Antibody Fv variants against a bacterial DUF167 domain-containing protein

The starting design was an antibody Fv that had no well-defined placement on its target, a bacterial DUF167 domain-containing protein. All structures and binding effects here were predicted rather than measured, and may be mistaken.

Target: MYLKVKVNPGARRESVERVGPDAFAVSVREKPRDNAANRRVCEVMAAALGVPVGRVRIVRGHHAHSKIIEVPDLS

Starting design: VH: QVQLVQSGAEVKKPGASVKVSCKASGYTPTIYAVHWVRQAPGQGLEWMGWIQTLFDNTNYAQKVQGRVTMTADTSTSTAYMDLRSLRSDDTAVYYCARRGGPVDGSVWGQGTTVTVSS VL: DIVMTQTPLSLSVTPGQPASISCKSSQSLLSFNGYILLYWYLQKPGQPPQLLIYEASNRFSGVPDRFSGSGSGTDFTLKISRVEAEDVGIYYCMQSMIKPYTFGQGTKVEIK

Modelled complex:
């Protein structure tokens, strides 16, 4: 399934907040370089969803604050 | 960094109910997803179900379906497992488990012994 | 339900010797996305389970490199290259491919 994620990189604290049926706001401490922020977004979403991180990947917006991620079906 | 602390041991009679709590502490944000696993004396591990708060989703193993309710209070970072209509074969150690980093099931509570005696 | 079958159910190992545990699943644990949804846990005496290996072959943080996992599809192996006293306990494989998530019966490892 696909989820929309708006990323706030370089934040003081990590957070995850659901902002719509398939939409999330995510803050990570990592700065937007060398995939560090992208990797942490996948880790944070995997932790929040209770899914393996290997089942979470960015499919769109690798270089943008607005991303589409693919995750396992949660039903 | 993340610890799960469960409520204390319980002794119950058949037909009663038990509610086990699982509180996250440390640098843990809110509780988003928690699994419950039990282990009868001298036996293996049995997955009972999970609660996922971001989608208001629960899934229960068929063996306990209809007798179990899993809830969470995100304001206190505490998950709960309520098992009703207790039977002697519900005697077990009950564990909560969650993700403590990038890998699910990497943090476990200390276990709560529930004894159901006739 | 996916049935997880471990062999052997018990091992007695001389310290410093290797050990190998097999886990077979009744269905493939390879997801359509190419992930292998197989996990290994160790339960030391009197302790909750602890994660050793995730996704068949990845060591969890802090797990010694004497532990390794391998396999794909339905056949999986956990290897301990040199068994130490702290490795005593019951080893479980677990699948997260299909709910209910299921564990193997466990393999008790003890020192001789």
């Amino acid at each position: 399934m696909y989820l929309k994620v708006k990323v706030n990189p370089g934040a003081r604290r990590e957070s995850v907040e659901r902002v719509g049926p398939d939409a999330f706001a995510v803050s990570v401490r990592e700065k937007p370089r060398d995939n560090a922020a992208n990797r942490r977004v996948c880790e944070v979403m995997a932790a929040a969803l209770g899914v393996p991180v290997g089942r979470v990947r960015i499919v769109r917006g690798h270089h943008a604050h607005s991303k589409i991620i693919e995750v396992p079906d949660l039903s | 960094q993340v610890q799960l602390v469960q409520s204390g041991a319980e002794v119950k009679k058949p037909g009663a109910s038990v509610k086990v709590s699982c509180k996250a502490s440390g640098y843990t944000p809110t509780i988003y997803a928690v699994h419950w696993v039990r282990q009868a004396p001298g036996q293996g591990l049995e997955w009972m179900g999970w609660i996922q708060t971001l989608f208001d989703n629960t899934n229960y193993a068929q063996k306990v379906q209809g007798r179990v309710t899993m809830t969470a209070d995100t304001s206190t970072s505490t998950a709960y497992m309520d098992l009703r209509s207790l039977r002697s074969d519900d005697t077990a150690v009950y564990y909560c488990a969650r993700r403590g980093g990038p890998v699910d099931g990497s943090v476990w509570g200390q276990g709560t012994t529930v004894t159901v005696s006739s | 339900d996916i049935v997880m079958t471990q062999t052997p159910l018990s091992l007695s190992v001389t310290p410093g010797q290797p050990a190998s545990i097999s886990c077979k699943s009744s269905q493939s644990l390879l997801s359509f996305n190419g992930y292998i949804l197989l996990y290994w846990y160790l339960q030391k005496p009197g302790q909750p389970p602890q994660l050793l290996i995730y996704e068949a072959s990845n060591r969890f943080s802090g797990v010694p490199d004497r532990f390794s996992g391998s396999g794909s599809g339905t056949d999986f192996t956990l290897k301990i290259s040199r068994v130490e006293a702290e490795d005593v306990g019951i080893y479980y494989c677990m699948q997260s491919m299909i709910k209910p998530y299921t564990f193997g019966q466990g393999t008790k490892v003890e020192i001789k």

H: and L: mark the binder's heavy and light chains, each numbered sequentially; unprefixed residues belong to the target.

1. The first variant combined H:tryptophan 50 to isoleucine in CDR-H2 with L:serine 31 to aspartate and L:leucine 37 to glutamine in CDR-L1. None of the original residues had reliable contacts. It underperformed the start in silico, and its equally uncertain placement offered no explanation.

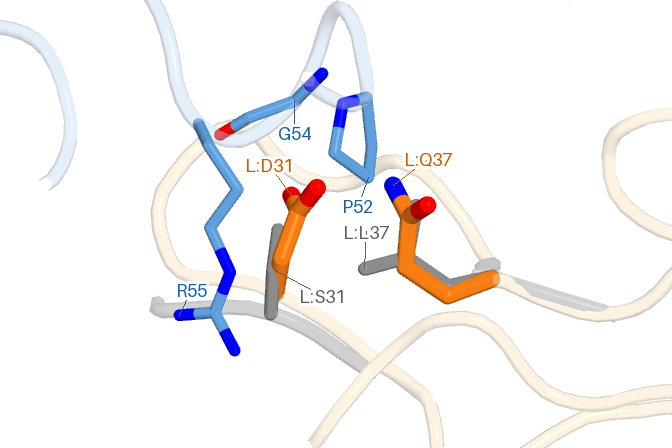
L:serine 31 to aspartate and L:leucine 37 to glutamine near Pro52, Gly54 and Arg55, with the old binder overlaid on the new pose (old side chains gray, new orange, target blue). Only one of the repeated predictions is pictured each time, with dashes for its possible hydrogen bonds; the text counts only contacts that most of the models share.

2. Two CDR-L1 aromatics without assignable partners were changed next, L:tyrosine 35 to lysine and L:tyrosine 39 to tryptophan. The pair was predicted to diminish binding and gave no interpretable pose, so the start remained the running best.

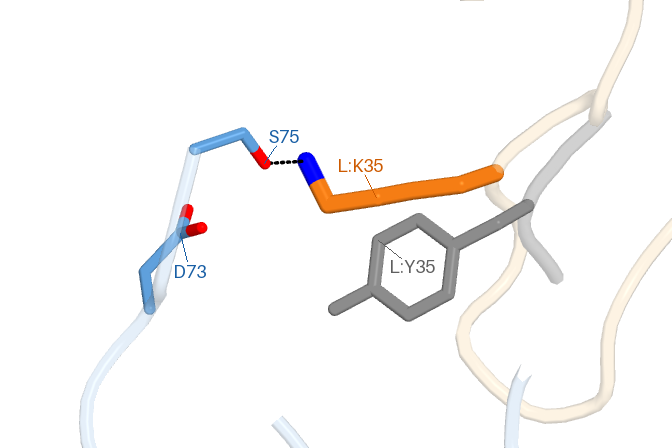
L:tyrosine 35 to lysine near Asp73 and Ser75, with the old binder overlaid on the new pose.

3. L:tyrosine 35 to phenylalanine removed only a hydroxyl from the unplaced start. This was predicted to stabilize the complex and was carried forward. A defined pose emerged, with the ring against Arg39, Val53 and the helical Cys42 and Glu43. In this arrangement, the site probably suited a ring with no hydroxyl to bury.

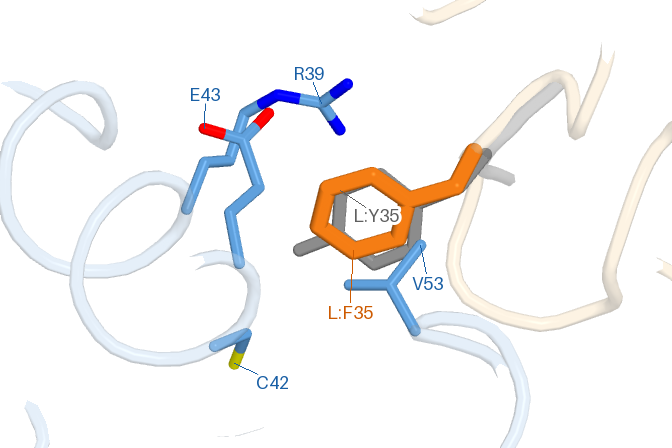
L:tyrosine 35 to phenylalanine near Arg39, Cys42, Glu43 and Val53, with the old binder overlaid on the new pose.

4. In CDR-H2, H:asparagine 57 to alanine replaced an amide that hydrogen-bonded to the Leu74 backbone. The variant outperformed the running best in silico and took its place. H:Ala57 rested against Leu74, and H:Phe55 now reached Leu3, suggesting that nonpolar packing was worth more here than the hydrogen bond.

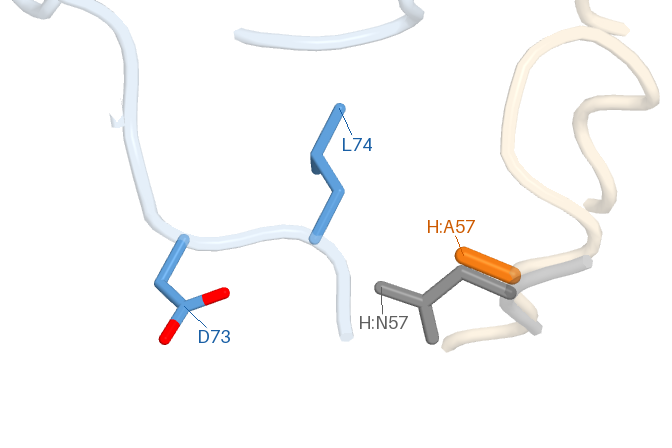
H:asparagine 57 to alanine beside Asp73 and Leu74.

5. This variant joined H:tyrosine 32 to phenylalanine, L:asparagine 33 to proline and L:tyrosine 101 to methionine. H:Tyr32 in CDR-H1 had touched Val16 and Ala48, L:Asn33 in CDR-L1 had hydrogen-bonded to the backbones of Val53, Gly54 and Val56, and L:Tyr101 in CDR-L3 had met Pro52. Predicted binding diminished sharply, and the pose became uncertain. Proline could not have supplied asparagine's hydrogen bonds, though its effect was not isolated.

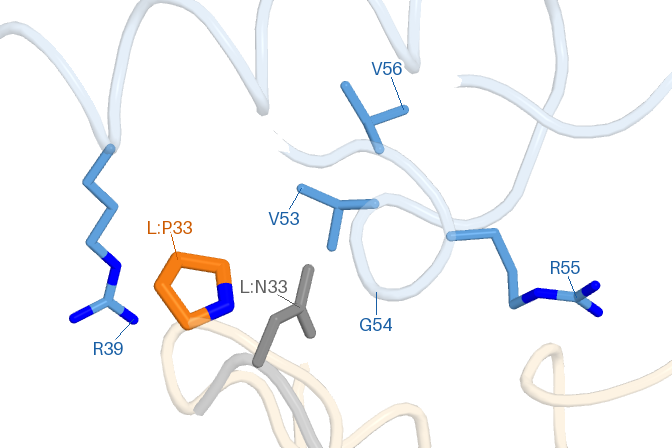
L:asparagine 33 to proline near Val53, Gly54 and Val56.

6. L:serine 31 to lysine altered a contact with Gly54, while L:phenylalanine 35 to tyrosine returned the hydroxyl to the ring beside Arg39, Cys42, Glu43 and Val53. Together they were predicted to destabilize the complex greatly. No reliable pose remained, consistent with undoing variant 3, although the long, charged lysine may also have contributed.

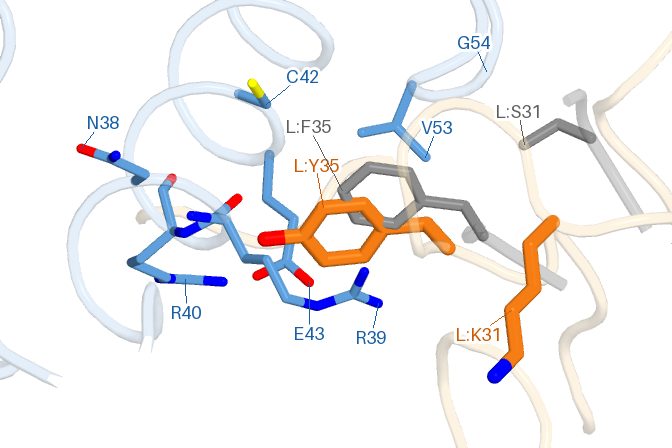
L:serine 31 to lysine and L:phenylalanine 35 to tyrosine near Arg39, Glu43 and Gly54, overlaid on the earlier pose.

7. H:phenylalanine 55 to leucine, H:alanine 57 to lysine and H:arginine 99 to proline came together. The phenylalanine had nestled among Met1, Leu3, Phe24, Leu49 and Leu74, the alanine had touched Leu74, and the CDR-H3 arginine had grazed Ala47. In silico, the variant underperformed by a wide margin. H:Lys57 still met Leu74, but H:Leu55 missed Leu3 and Phe24, H:Pro99 made no lasting contact, and H:Trp50 lost its hydrogen bond to the Gly50 backbone. An underfilled hydrophobic patch was one plausible cause.

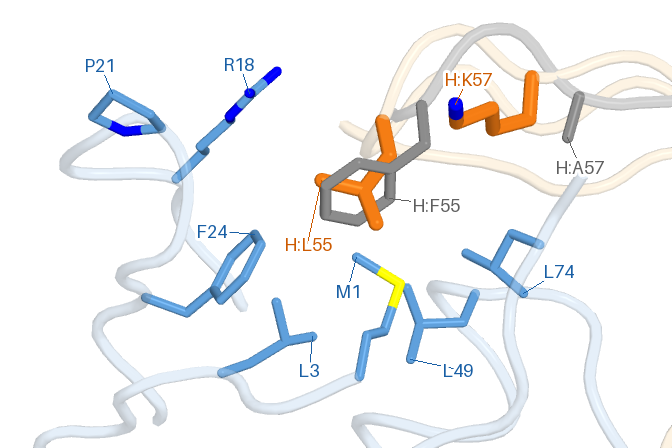
H:phenylalanine 55 to leucine and H:alanine 57 to lysine near Met1, Leu3, Phe24, Leu49 and Leu74.

8. H:tyrosine 32 to proline and L:asparagine 33 to tyrosine replaced the ring on Val16 and Ala48 and the amide bonded to Val53, Gly54 and Val56. A large loss of binding was predicted. The Fv no longer settled into a clear position, perhaps because both chains had lost an anchor.

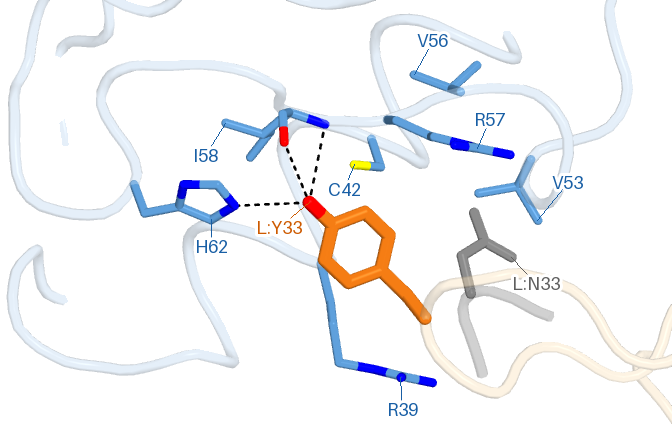
L:asparagine 33 to tyrosine near Arg39, Val53, Val56 and Ile58.

9. L:asparagine 33 to tyrosine was then made alone, removing the same backbone-binding amide. It was predicted to destabilize the complex severely. The pose was again unresolved, suggesting that the loop, with its existing neighbors, depended on the asparagine's hydrogen bonds.

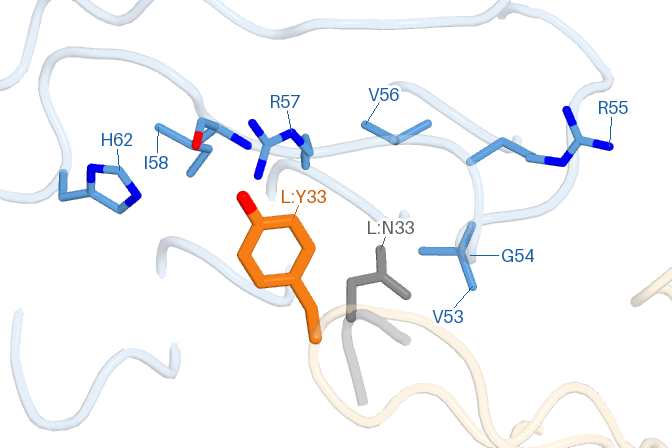
L:asparagine 33 to tyrosine near Val53, Gly54 and Val56, overlaid on the earlier pose.

10. L:asparagine 33 to tyrosine was paired with L:leucine 37 to valine, shortening a side chain that had brushed Pro52, Val53 and Gly54. This variant heavily underperformed in silico. L:Tyr33 hydrogen-bonded with Arg39, Ile58 and His62 and lay against Cys42 and Arg57, while L:Val37 met Val53 and L:Glu55 left Glu43. The new contacts apparently did not repay those surrendered.

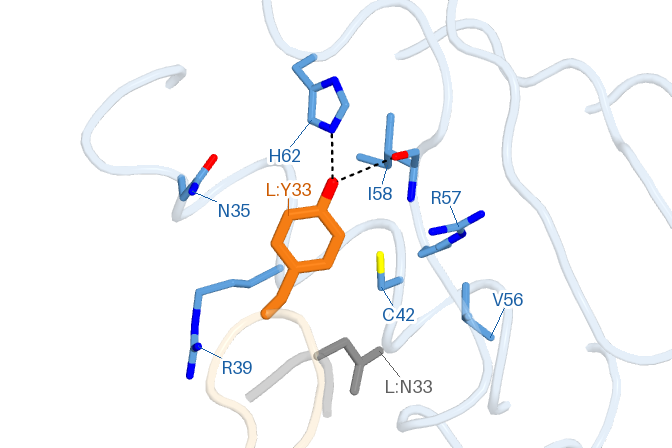
L:asparagine 33 to tyrosine among Arg39, Cys42, Arg57, Ile58 and His62.

11. On its own, H:tyrosine 32 to proline took the aromatic ring away from Val16 and Ala48. Binding was predicted to diminish greatly. Proline found no consistent partner and H:Gln52 slipped off Leu49, so packing seemed to have been lost without compensation.

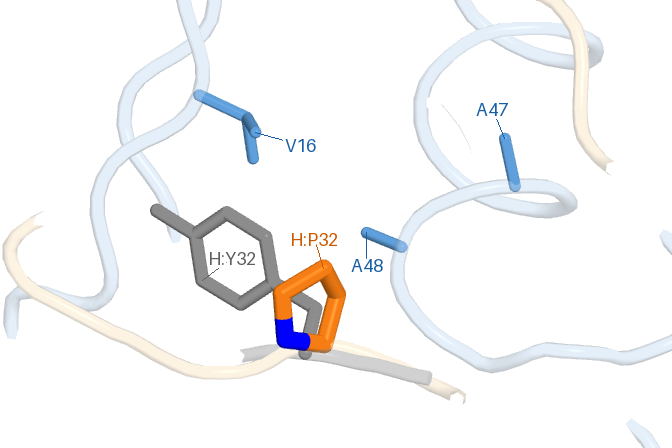
H:tyrosine 32 to proline near Val16, Ala47 and Ala48.

12. H:glutamine 52 to isoleucine put a branched hydrocarbon at a CDR-H2 position touching Leu49. The mutation was predicted to destabilize the complex strongly, and the placement became unreliable. Despite its nonpolar neighbor, this position may have needed glutamine's flexibility or polar tip.

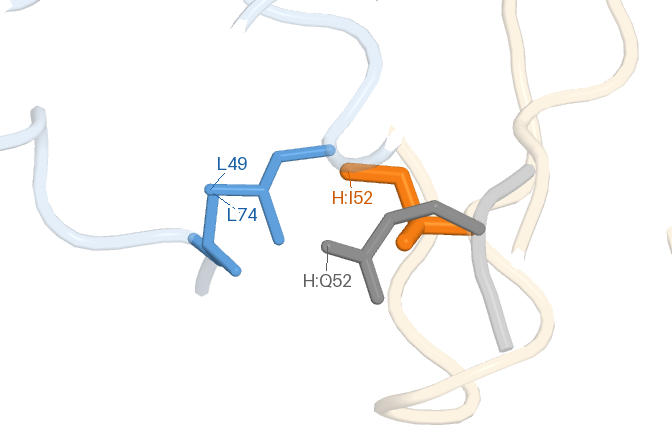
H:glutamine 52 to isoleucine near Leu49 and Leu74.

13. H:leucine 54 to methionine changed a CDR-H2 residue that contacted Phe24, Ala48 and Leu49 and hydrogen-bonded through its backbone to Arg18. Predicted binding was essentially unchanged, and leucine stayed. Methionine kept all those contacts, as might be expected of a similarly sized hydrophobic residue.

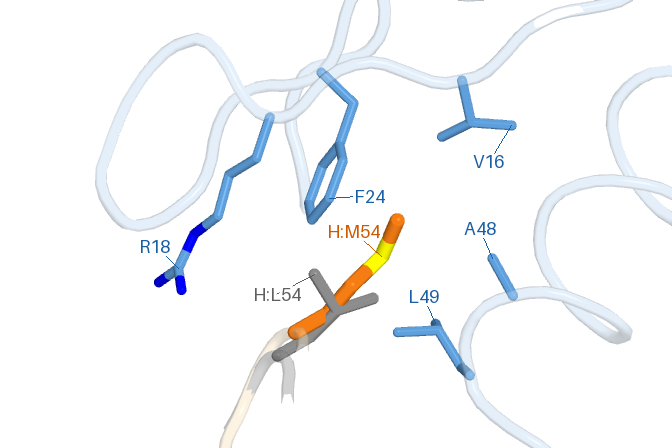
H:leucine 54 to methionine near Arg18, Phe24, Ala48 and Leu49.

14. L:serine 31 to leucine enlarged the side chain facing Gly54. The variant fell far short of the running best in silico. Leucine reached Arg55 as well, but L:Asn33 lost its packing against Gly54 and its hydrogen bond to Val53. The added bulk probably disturbed the close fit between the loops.

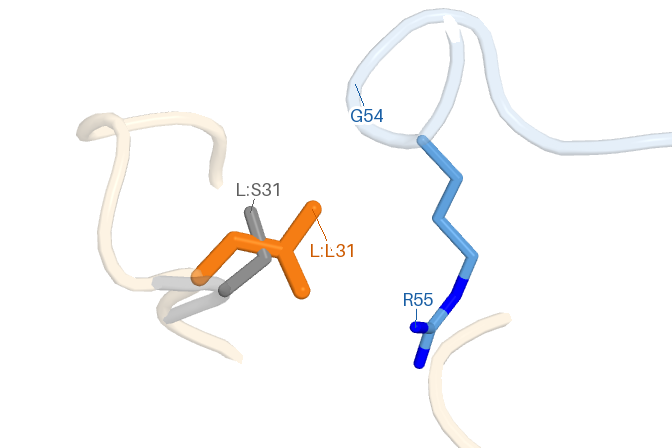
L:serine 31 to leucine near Gly54 and Arg55, with the old binder overlaid on the new pose.

15. H:tyrosine 32 to proline, L:serine 31 to glycine and L:asparagine 33 to tyrosine were combined. The old residues had respectively touched Val16 and Ala48, rested on Gly54, and bonded to Val53, Gly54 and Val56. The trio was predicted to boost binding and became the running best. In a shifted pose, H:Pro32 and H:Ala33 met Gly50, and L:Tyr33 contacted Cys42 and Arg57 while hydrogen-bonding with Arg39 and Ile58. L:Gly31 only skimmed Gly54, but L:Phe32 gained a backbone-to-backbone hydrogen bond there. Some CDR-H2 contacts were lost, including that of H:Leu54 with Phe24. Only the glycine distinguished this variant from variant 8, so its small size or flexibility likely allowed the other two mutations to fit.

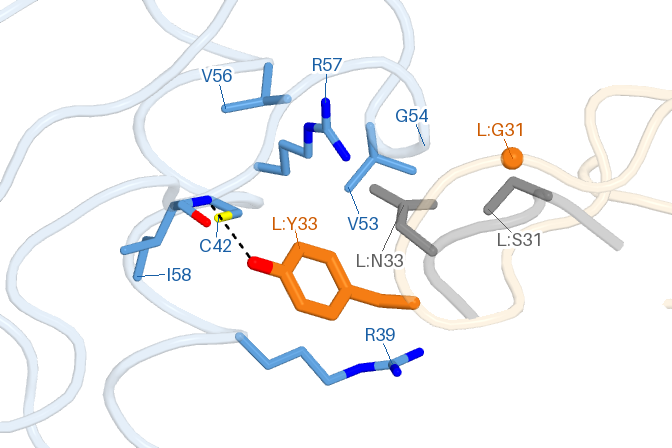
L:serine 31 to glycine and L:asparagine 33 to tyrosine near Arg39, Cys42, Gly54, Arg57 and Ile58.

16. L:phenylalanine 32 to tyrosine and L:phenylalanine 35 to tyrosine added two hydroxyls to CDR-L1. The first ring had lain along Gly54 through Arg57, and the second against Arg39, Glu43, Val53 and Gly54. The pair was predicted to stabilize the complex and was kept. L:Tyr32 held its contacts and added a hydrogen bond to Glu70, while L:Tyr35 retained only Val53 and Gly54. The new bond may have supplied the gain, and the shifted pose may have accommodated the hydroxyl of L:Tyr35, but neither mutation was tested alone here.

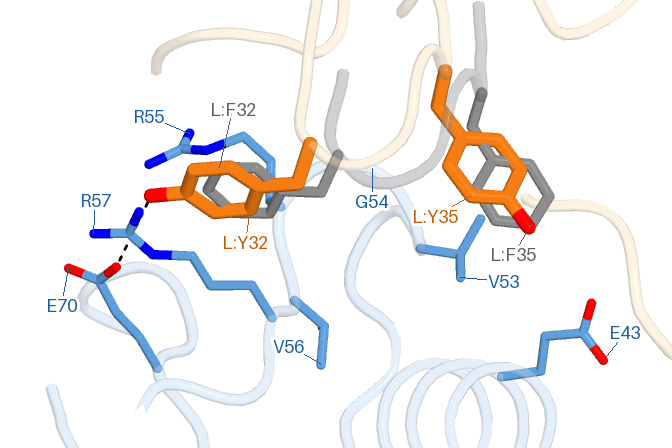
L:phenylalanine 32 to tyrosine and L:phenylalanine 35 to tyrosine near Glu43, Val53, Gly54, Arg57 and Glu70.

Variant 16 was the best overall and far outperformed the start in silico, with a confidently modelled interface. It carried H:Pro32, H:Ala57, L:Gly31, L:Tyr32 and L:Tyr33, while L:Tyr35 had returned to its starting identity.

Final design: VH: QVQLVQSGAEVKKPGASVKVSCKASGYTPTIPAVHWVRQAPGQGLEWMGWIQTLFDATNYAQKVQGRVTMTADTSTSTAYMDLRSLRSDDTAVYYCARRGGPVDGSVWGQGTTVTVSS VL: DIVMTQTPLSLSVTPGQPASISCKSSQSLLGYYGYILLYWYLQKPGQPPQLLIYEASNRFSGVPDRFSGSGSGTDFTLKISRVEAEDVGIYYCMQSMIKPYTFGQGTKVEIK

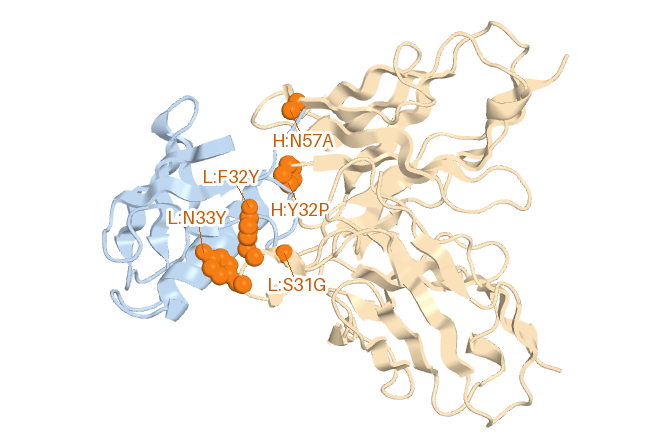
The final complex, with the target pale blue, the binder pale orange and side chains differing from the start as orange spheres.

The predictions favored a binder that gripped two regions. On the hydrophobic patch of Met1, Leu3, Phe24, Leu49 and Leu74, they favored aromatic H:Phe55, flanked by small H:Ala57 and by H:Leu54, where methionine served about equally in the earlier pose. Around it, H:Trp50, H:Gln52, H:Asn59, H:Arg99 and L:Lys99 offered hydrogen bonds to the target's backbone. Along Pro52 through Ile58, they favored a close-fitting CDR-L1, with tiny L:Gly31, aromatic L:Tyr32 and L:Tyr33 bonding to Glu70 and Ile58, and L:Tyr35 and L:Leu37 supplying packing.

They disfavored bulk in place of L:Ser31, isoleucine in place of H:Gln52, and combinations that shrank H:Trp50 or H:Phe55. H:Pro32 and L:Tyr33 were favored only together with L:Gly31, so the three are best treated as a set.